Q: An isoleucine on one of the target's helices lies in the middle of this site. The target is a methyltransferase family protein from Actinomycetota, or possibly one domain of it, and the binder is a nanobody, numbered sequentially along its chain.

Target: MNRRQSYVRRIRSSIAANLQVASGAVKPPVLNTELRRRVGGLWDEMGQIQIDFLIDHGLEPSSYFLDFGCGVMRAGRHIVRYLDEGHYCGVDIDESMIIGGAAQLTEDKLSSKNARLRVSREIDVNFGNPFDFAIAQSVFTHLPINTIWHCLSNISEVLAPDGVFYATFFRGPEGAERFAPIQQPCLEGRVSVRTFADENPYHYSPMDFARMCENLPLEIEDIGDWGHPRGQQMMAFKRT

Starting nanobody: EVQLVESGGGLVQAGGSLRLSCVASGINLYQNIIAWYRQPPGNERDWVATIFQESTLYADSVKGRFTVSRDNAKNTLYLQMNSLEPEDTATYYCWDFNNDIWGQGTLVTVSS

Computed backbone of the complex, before any changes:
């Protein structure tokens, strides 16, 4: 017998014991939160930075909040915990992200917060209520300009008066230098991200966002550095 | 008391359709993660579909043939099964992930 066969059998036995349910049924992969906890621990720092930023900028438990690109709720669960019941809305493009996120909230004993989570493949963010705040963290870094423009247009329609949409981005220059890859700055001990003007992950200038907003009811504010471990900066879009 | 009760099973010819119901009490089906499983004769339970709020996910073997829906006023979950095959023969269960509660199951038999 080789050590690999013994090792695999021990791992399977441990997983079964840790995931044992009263009925004995095997959970679908999207509901297996144990694997997410191991990986998710690397993201808990970002979740705390995000909620602290939002509170510092006026988020209250009574605020209505949109999390655009909520993923499996690694960061979003901190916002859910802070907000009043039914005040968190999240969207992602993938059902497995939404259902996996709901499982994460259940395991964190946050189901009573009644977070509203939905798949949005067509950038539909309408939950039937306006939002006081919205965020897109690490979303625009993967989107080309026309898709970002569409997102801004749709989000502007669901923001409350004076509502604010926050989006992270990698900063790039306005001139011809934008077409060279950029090794983005990052916090000590982190691996920096290499970004591009014309392929994922993208960098953008604040003027790019200003141009997108010329015919939208949004005013921009370049917040800049907000402590992101991998050097993403923050842009604010305020409903006018 | 949390309870799930499946119904609507029966005998159906291959190519036919059947709609199963899962009536819930003691929980809000919209707020919980609910799944359909099936257990073919002599086999382990297989995952069929999961629903949470407006989101659904299906096993590859049933995609395009089965649809999960919910009636919130009746607190009832449905599994619409179309283009049934003999391999779909099983006892079908609904399962509440949040409370780890199973229904009693309803038998579906698909004849060739």
């Amino acid at each position: 017998m080789n050590r690999r066969q013994s090792y695999v059998r021990r791992i399977r036995s441990s997983i079964a014991a840790n995931l044992q349910v009263a009925s004995g049924a095997v959970k679908p992969p999207v509901l297996n939160t144990e694997l997410r906890r191991r990986v998710g621990g690397l993201w808990d720092e970002m979740g705390q930075i995000q909620i602290d930023f939002l509170i510092d900028h006026g988020l209250e438990p009574s605020s209505y909040f949109l999390d655009f690109g909520c993923g499996v709720m690694r960061a979003g669960r901190h916002i859910v915990r802070y907000l009043d019941e039914g005040h968190y809305c999240g969207v992602d493009i993938d059902e497995s992200m939404i259902i996996g996120g709901a499982a994460q909230l259940t395991e964190d004993k946050l189901s009573s917060k009644n977070a509203r989570l939905r798949v949005s493949r067509e950038i539909d963010v309408n939950f039937g209520n306006p939002f006081d705040f919205a965020i897109a963290q690490s979303v625009f870094t993967h989107l080309p300009i026309n898709t970002i423009w569409h997102c801004l247009s749709n989000i502007s329609e669901v923001l409350a008066p004076d509502g604010v949409f926050y989006a992270t981005f990698f900063r790039g220059p306005e001139g011809a230098e934008r077409f060279a890859p950029i090794q983005q700055p990052c916090l000590e001990g982190r691996v920096s991200v290499r970004t591009f003007a014309d392929e994922n992950p993208y960098h953008y200038s604040p003027m790019d966002f200003a141009r997108m907003c010329e015919n939208l009811p949004l005013e921009i504010e370049d917040i800049g550095d907000w402590g992101h471990p991998r050097g993403q900066q923050m842009m604010a879009f305020k409903r006018t | 008391e949390v309870q799930l009760v499946e119904s609507g099973g029966g005998l159906v010819q291959a190519g036919g359709s059947l709609r199963l119901s899962c009536v819930a009490s003691g929980i809000n089906l919209y707020q919980n993660i609910i799944a359909w499983y099936r257990q073919p004769p002599g086999n382990e339970r297989d995952w069929v579909a999961t629903i949470f709020q407006e989101s659904t996910l299906y096993a590859d073997s049933v995609k395009g043939r089965f649809t999960v829906s919910r009636d919130n006023a009746k607190n009832t979950l449905y599994l619409q099964m179309n283009s049934l095959e003999p391999e779909d023969t099983a006892t079908y269960y609904c399962w509440d992930f949040n409370n780890d509660i199973w229904g009693q199951g309803t038998l579906v038999t698909v004849s060739s």

How do they meet?

A: Every structure and outcome here is computed, not measured. That isoleucine, target I99, lies against binder T50, S55 and L57 in CDR2. Binder F52 and Q53 reach the strand around target L117, I33 covers target A102 and A103, and CDR3 meets target T106.

Q: What does Q31->L do in CDR1?

A: The predicted effect is neutral, and it is not kept. Leucine rests against target N114 as glutamine does, so losing the amide seems to matter little in this pose.

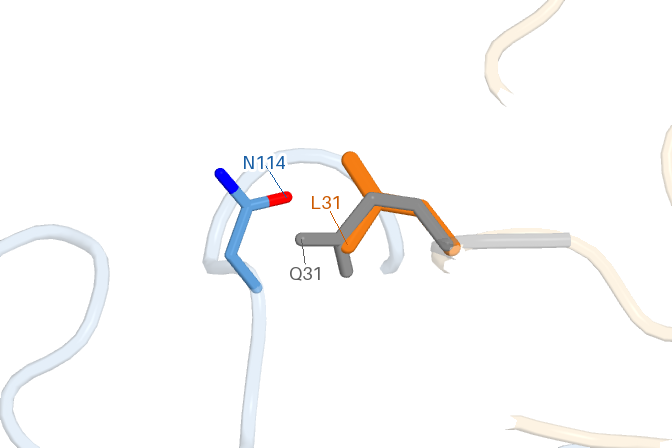
Q31->L beside target N114, with the old side chain gray, the new one orange and target residues blue. Throughout, dashed lines are the polar contacts of just the one model drawn; the description keeps to bonds found in a majority of the models.

Q: And F97->L + D100->F, in CDR3?

A: The pair ranks much lower. Binder F97 spans target K27, L31, A103 and T106, whereas leucine keeps only T106, and the pose moves. Binder position 100 has no lasting contact either way. The cost could come from either change.

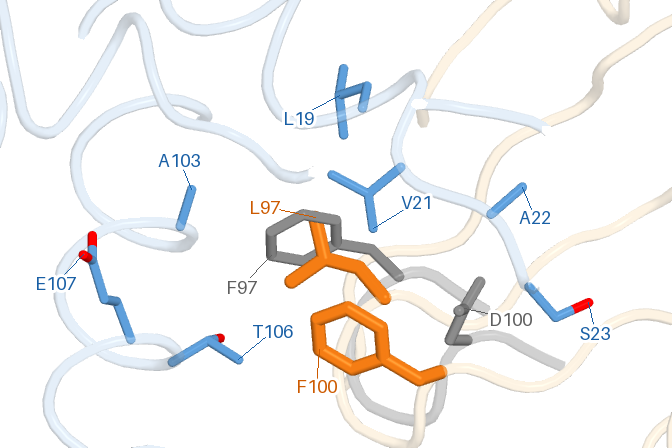
F97->L + D100->F, with target residues including A103, T106 and E107.

Q: What about F97->N?

A: It is predicted to be tolerated, without gain, so F97 stays. The binder repositions and asparagine only grazes target T106. The contacts don't explain why losing the ring costs so little.

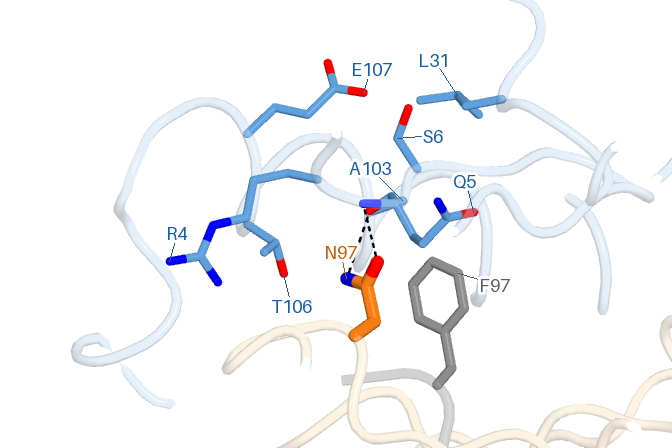
F97->N, with target residues including L31, A103 and T106.

Q: How does L57->F fare in CDR2?

A: It is expected to hurt. The ring keeps target E95 and I99 but loses S96, and binder S55 comes away from target I98 and I99. The bulkier side chain may hold the loop off the helix.

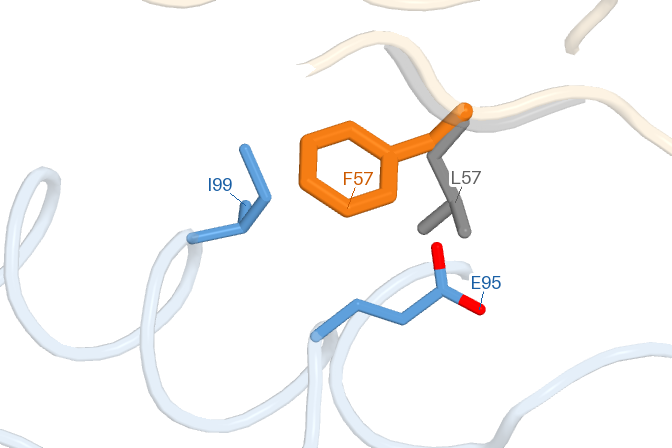
L57->F near target E95 and I99, with the old binder laid onto the new pose.

Q: What happens with N98->M in CDR3?

A: The predicted effect is positive, making this the best design so far. Methionine keeps the contact with target T106 but gives up asparagine's hydrogen bond to target S111. A nonpolar chain may suit the threonine's methyl group, though no new contact accounts for the gain.

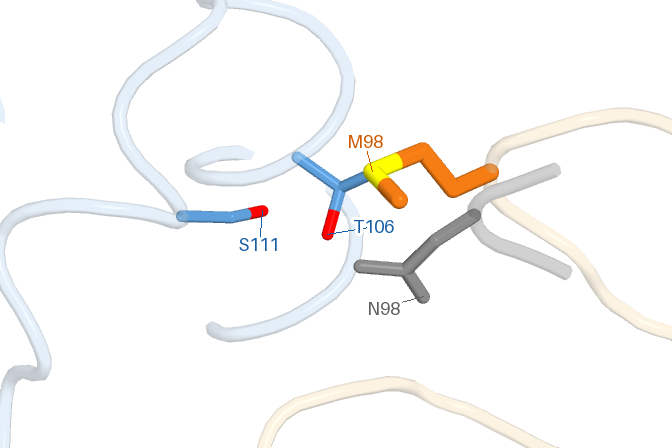
N98->M beside target T106 and S111.

Q: With M98 in place, what does F52->V do?

A: It is predicted to be very damaging. Binder F52 bridges target A102 on the helix and L117 on the strand, and with valine no reliable pose emerges. Valine is hydrophobic too, but probably too short for that gap.

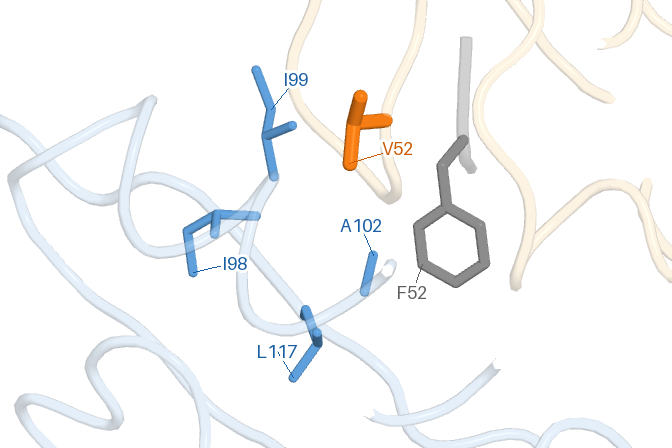
F52->V, with target I98, I99, A102 and L117.

Q: And S55->Y + L57->K?

A: This step ranks far lower. Binder S55 touches target I98 and I99, and L57 touches target V30, E95, S96 and I99, but the variant cannot be placed with confidence. Tyrosine might crowd the helix, or lysine might cover the isoleucine poorly despite a charge that complements E95.

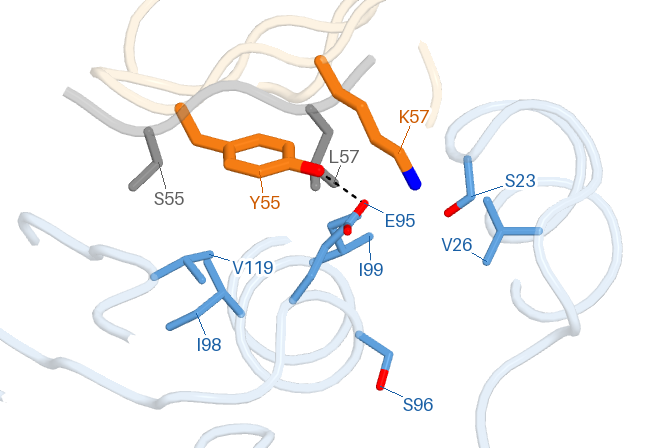
S55->Y + L57->K, with target residues including E95, S96, I98 and I99.

Q: What about F97->A?

A: The predicted effect is strongly negative. The ring here reaches target K27, L31, A103, T106 and E107, while alanine holds none of them. As the binder shifts, its Y37 loses a hydrogen bond to the backbone of target V26, its W47 leaves target P28, and its W95 leaves target L31. This particular pose may depend on the ring.

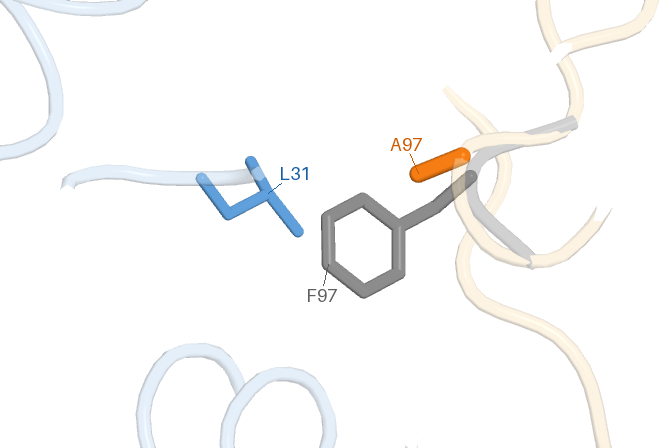
F97->A near target L31, with the old binder laid onto the new pose.

Q: How does S55->V + F97->A + M98->N compare?

A: It ranks higher and becomes the best design so far. Binder V55 keeps serine's contacts with target I98 and I99 and adds E95, R118 and V119. The restored N98 touches target T106 and again hydrogen-bonds to S111. A97 has no stable partner, the pose shifts, and binder I33 and W95 leave target L31.

Valine's branched, nonpolar side chain plausibly fits among the target's isoleucines and valine, although nothing isolates its share. The change that hurts in the previous step now belongs to an improvement, so context matters.

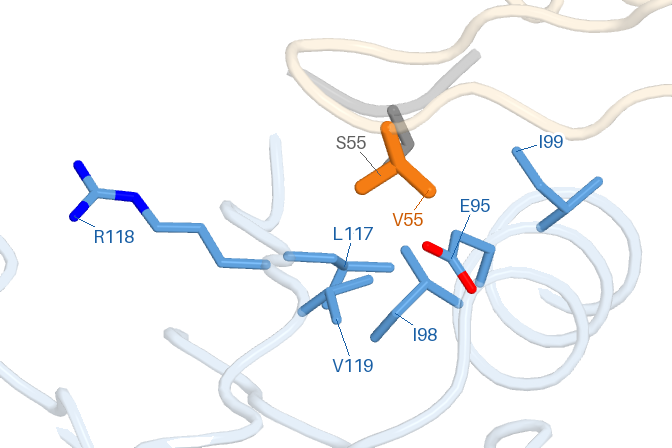
S55->V, with target E95, I98, I99, L117, R118 and V119.

Q: From there, what does F52->Q + A97->V do?

A: It is expected to hurt badly. No dependable pose remains. Binder A97 has no steady contact to lose, whereas F52 lies on target A102 and L117, a nonpolar patch that glutamine should suit poorly. That echoes the result with valine at 52, though A97->V may contribute.

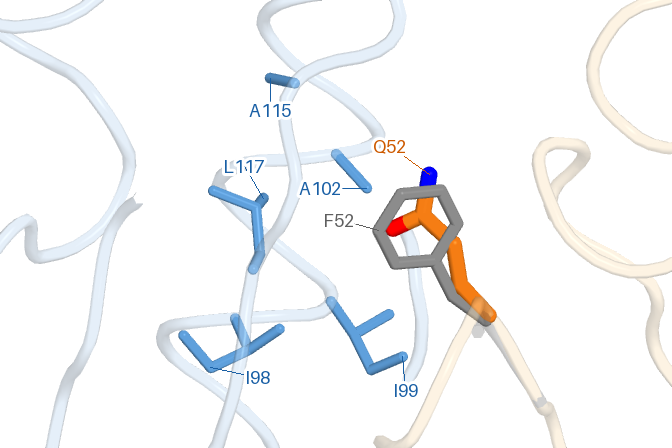
F52->Q with target residues including A102 and L117, the variant laid onto the earlier design's pose.

Q: And I33->L + Q53->L + D100->Q?

A: Together they are predicted to be highly damaging, and the placement becomes uncertain. Beforehand, binder I33 covers target A102 and A103, D100 has no regular partner, and Q53 hydrogen-bonds to the backbone of target A115 and L117. Leucine's side chain cannot make such bonds, which makes Q53->L a likely but unproven cause.

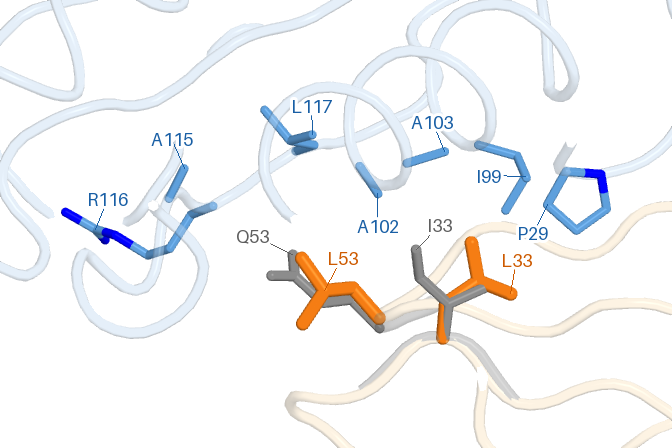
I33->L + Q53->L with target residues including A102, A103, A115 and L117, the variant laid onto the earlier design's pose.

Q: What does Q31->L do in this background?

A: Here it ranks lower. Glutamine only brushes target N114, while leucine sits against it and the pose shifts. More contact is not automatically better, and the contacts don't explain why this change is neutral earlier and costly now.

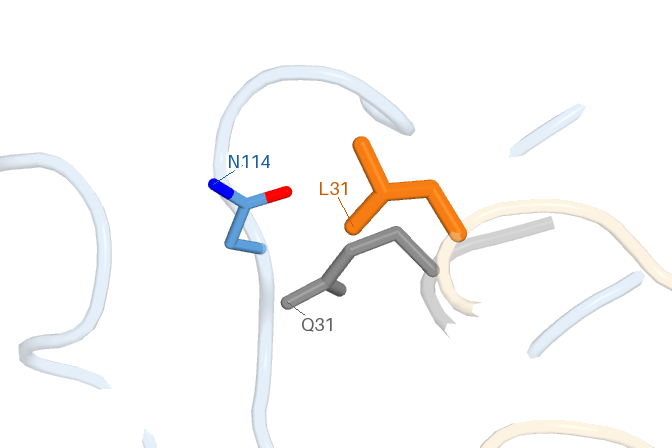
Q31->L beside target N114.

Q: What about I33->L + N99->S?

A: The pair is predicted to be advantageous and is carried forward as the best design so far. Binder L33 keeps target A102 and A103 and adds I99, perhaps because leucine branches farther from the backbone. The pose adjusts, and binder Q31 gains a hydrogen bond to target N114. Binder position 99 has no consistent contact before or after, but could still influence its loop, so the credit stays with the pair.

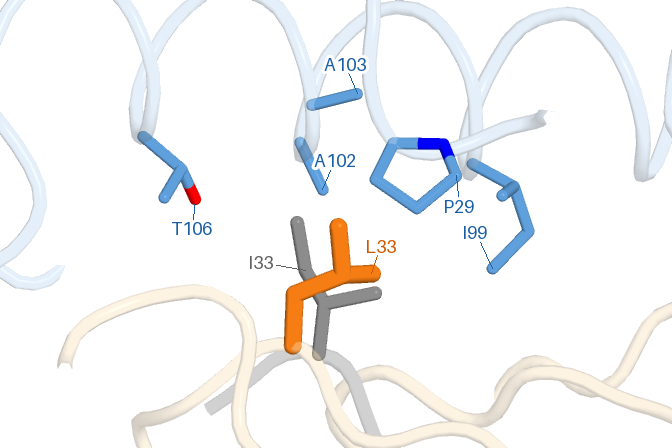
I33->L, with target P29, I99, A102, A103 and T106.

Q: How does L33->Y fare?

A: The predicted effect is about even, so L33 remains. Tyrosine keeps target I99, A102 and A103 and also reaches P29. There seems to be room for a ring, but no reward.

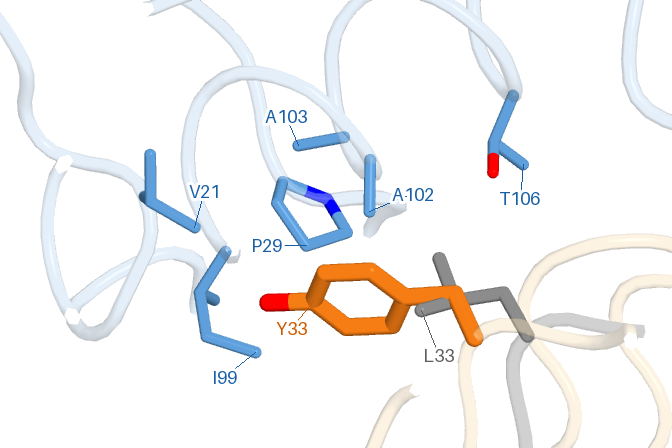
L33->Y, with target residues including P29, I99, A102 and A103.

Q: And L33->F + I51->K?

A: That step is expected to hurt. Phenylalanine meets the same three target residues as leucine, while binder position 51 loses its faint contact with target I99. Since tyrosine is tolerated at 33, the lysine is the likelier cause, perhaps by unsettling CDR2.

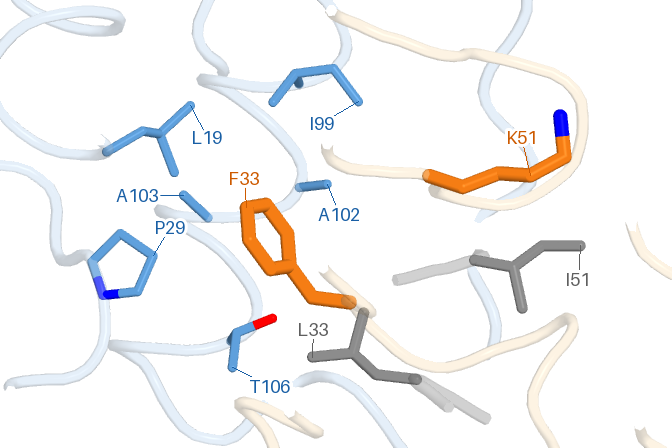
L33->F + I51->K, with target residues including I99, A102 and A103.

Q: Which design comes out best overall?

A: The one carrying I33->L + S55->V + F97->A + N99->S. It ranks far higher than the start, with a confidently predicted interface.

Final nanobody: EVQLVESGGGLVQAGGSLRLSCVASGINLYQNLIAWYRQPPGNERDWVATIFQEVTLYADSVKGRFTVSRDNAKNTLYLQMNSLEPEDTATYYCWDANSDIWGQGTLVTVSS

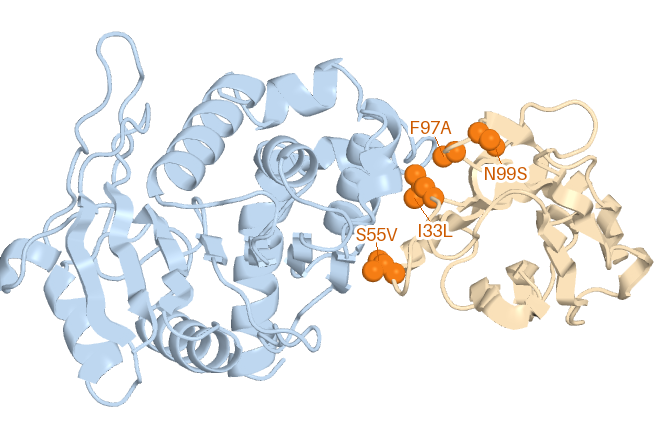
The final complex, with the target pale blue, the binder pale orange and side chains that differ from the start as orange spheres.

Q: What does this target want from a binder?

A: The predictions favor nonpolar cover along the helix around target I99, from binder L33, T50, V55 and L57, with the ring of F52 bridging target A102 and L117. At the edges they favor amides that can hydrogen-bond: binder Q53 to the backbone of target A115 and L117, Q31 to target N114, and N98 to target S111, although methionine ranks higher at 98 in an earlier background. Binder position 97 can be small, depending on its companions.

They argue against shrinking F52, putting phenylalanine at binder position 57, or leucine at 31. With less certainty, because these changes come in combinations, they also disfavor a polar residue at 52, leucine at 53, tyrosine at 55, and lysine at 51 or 57.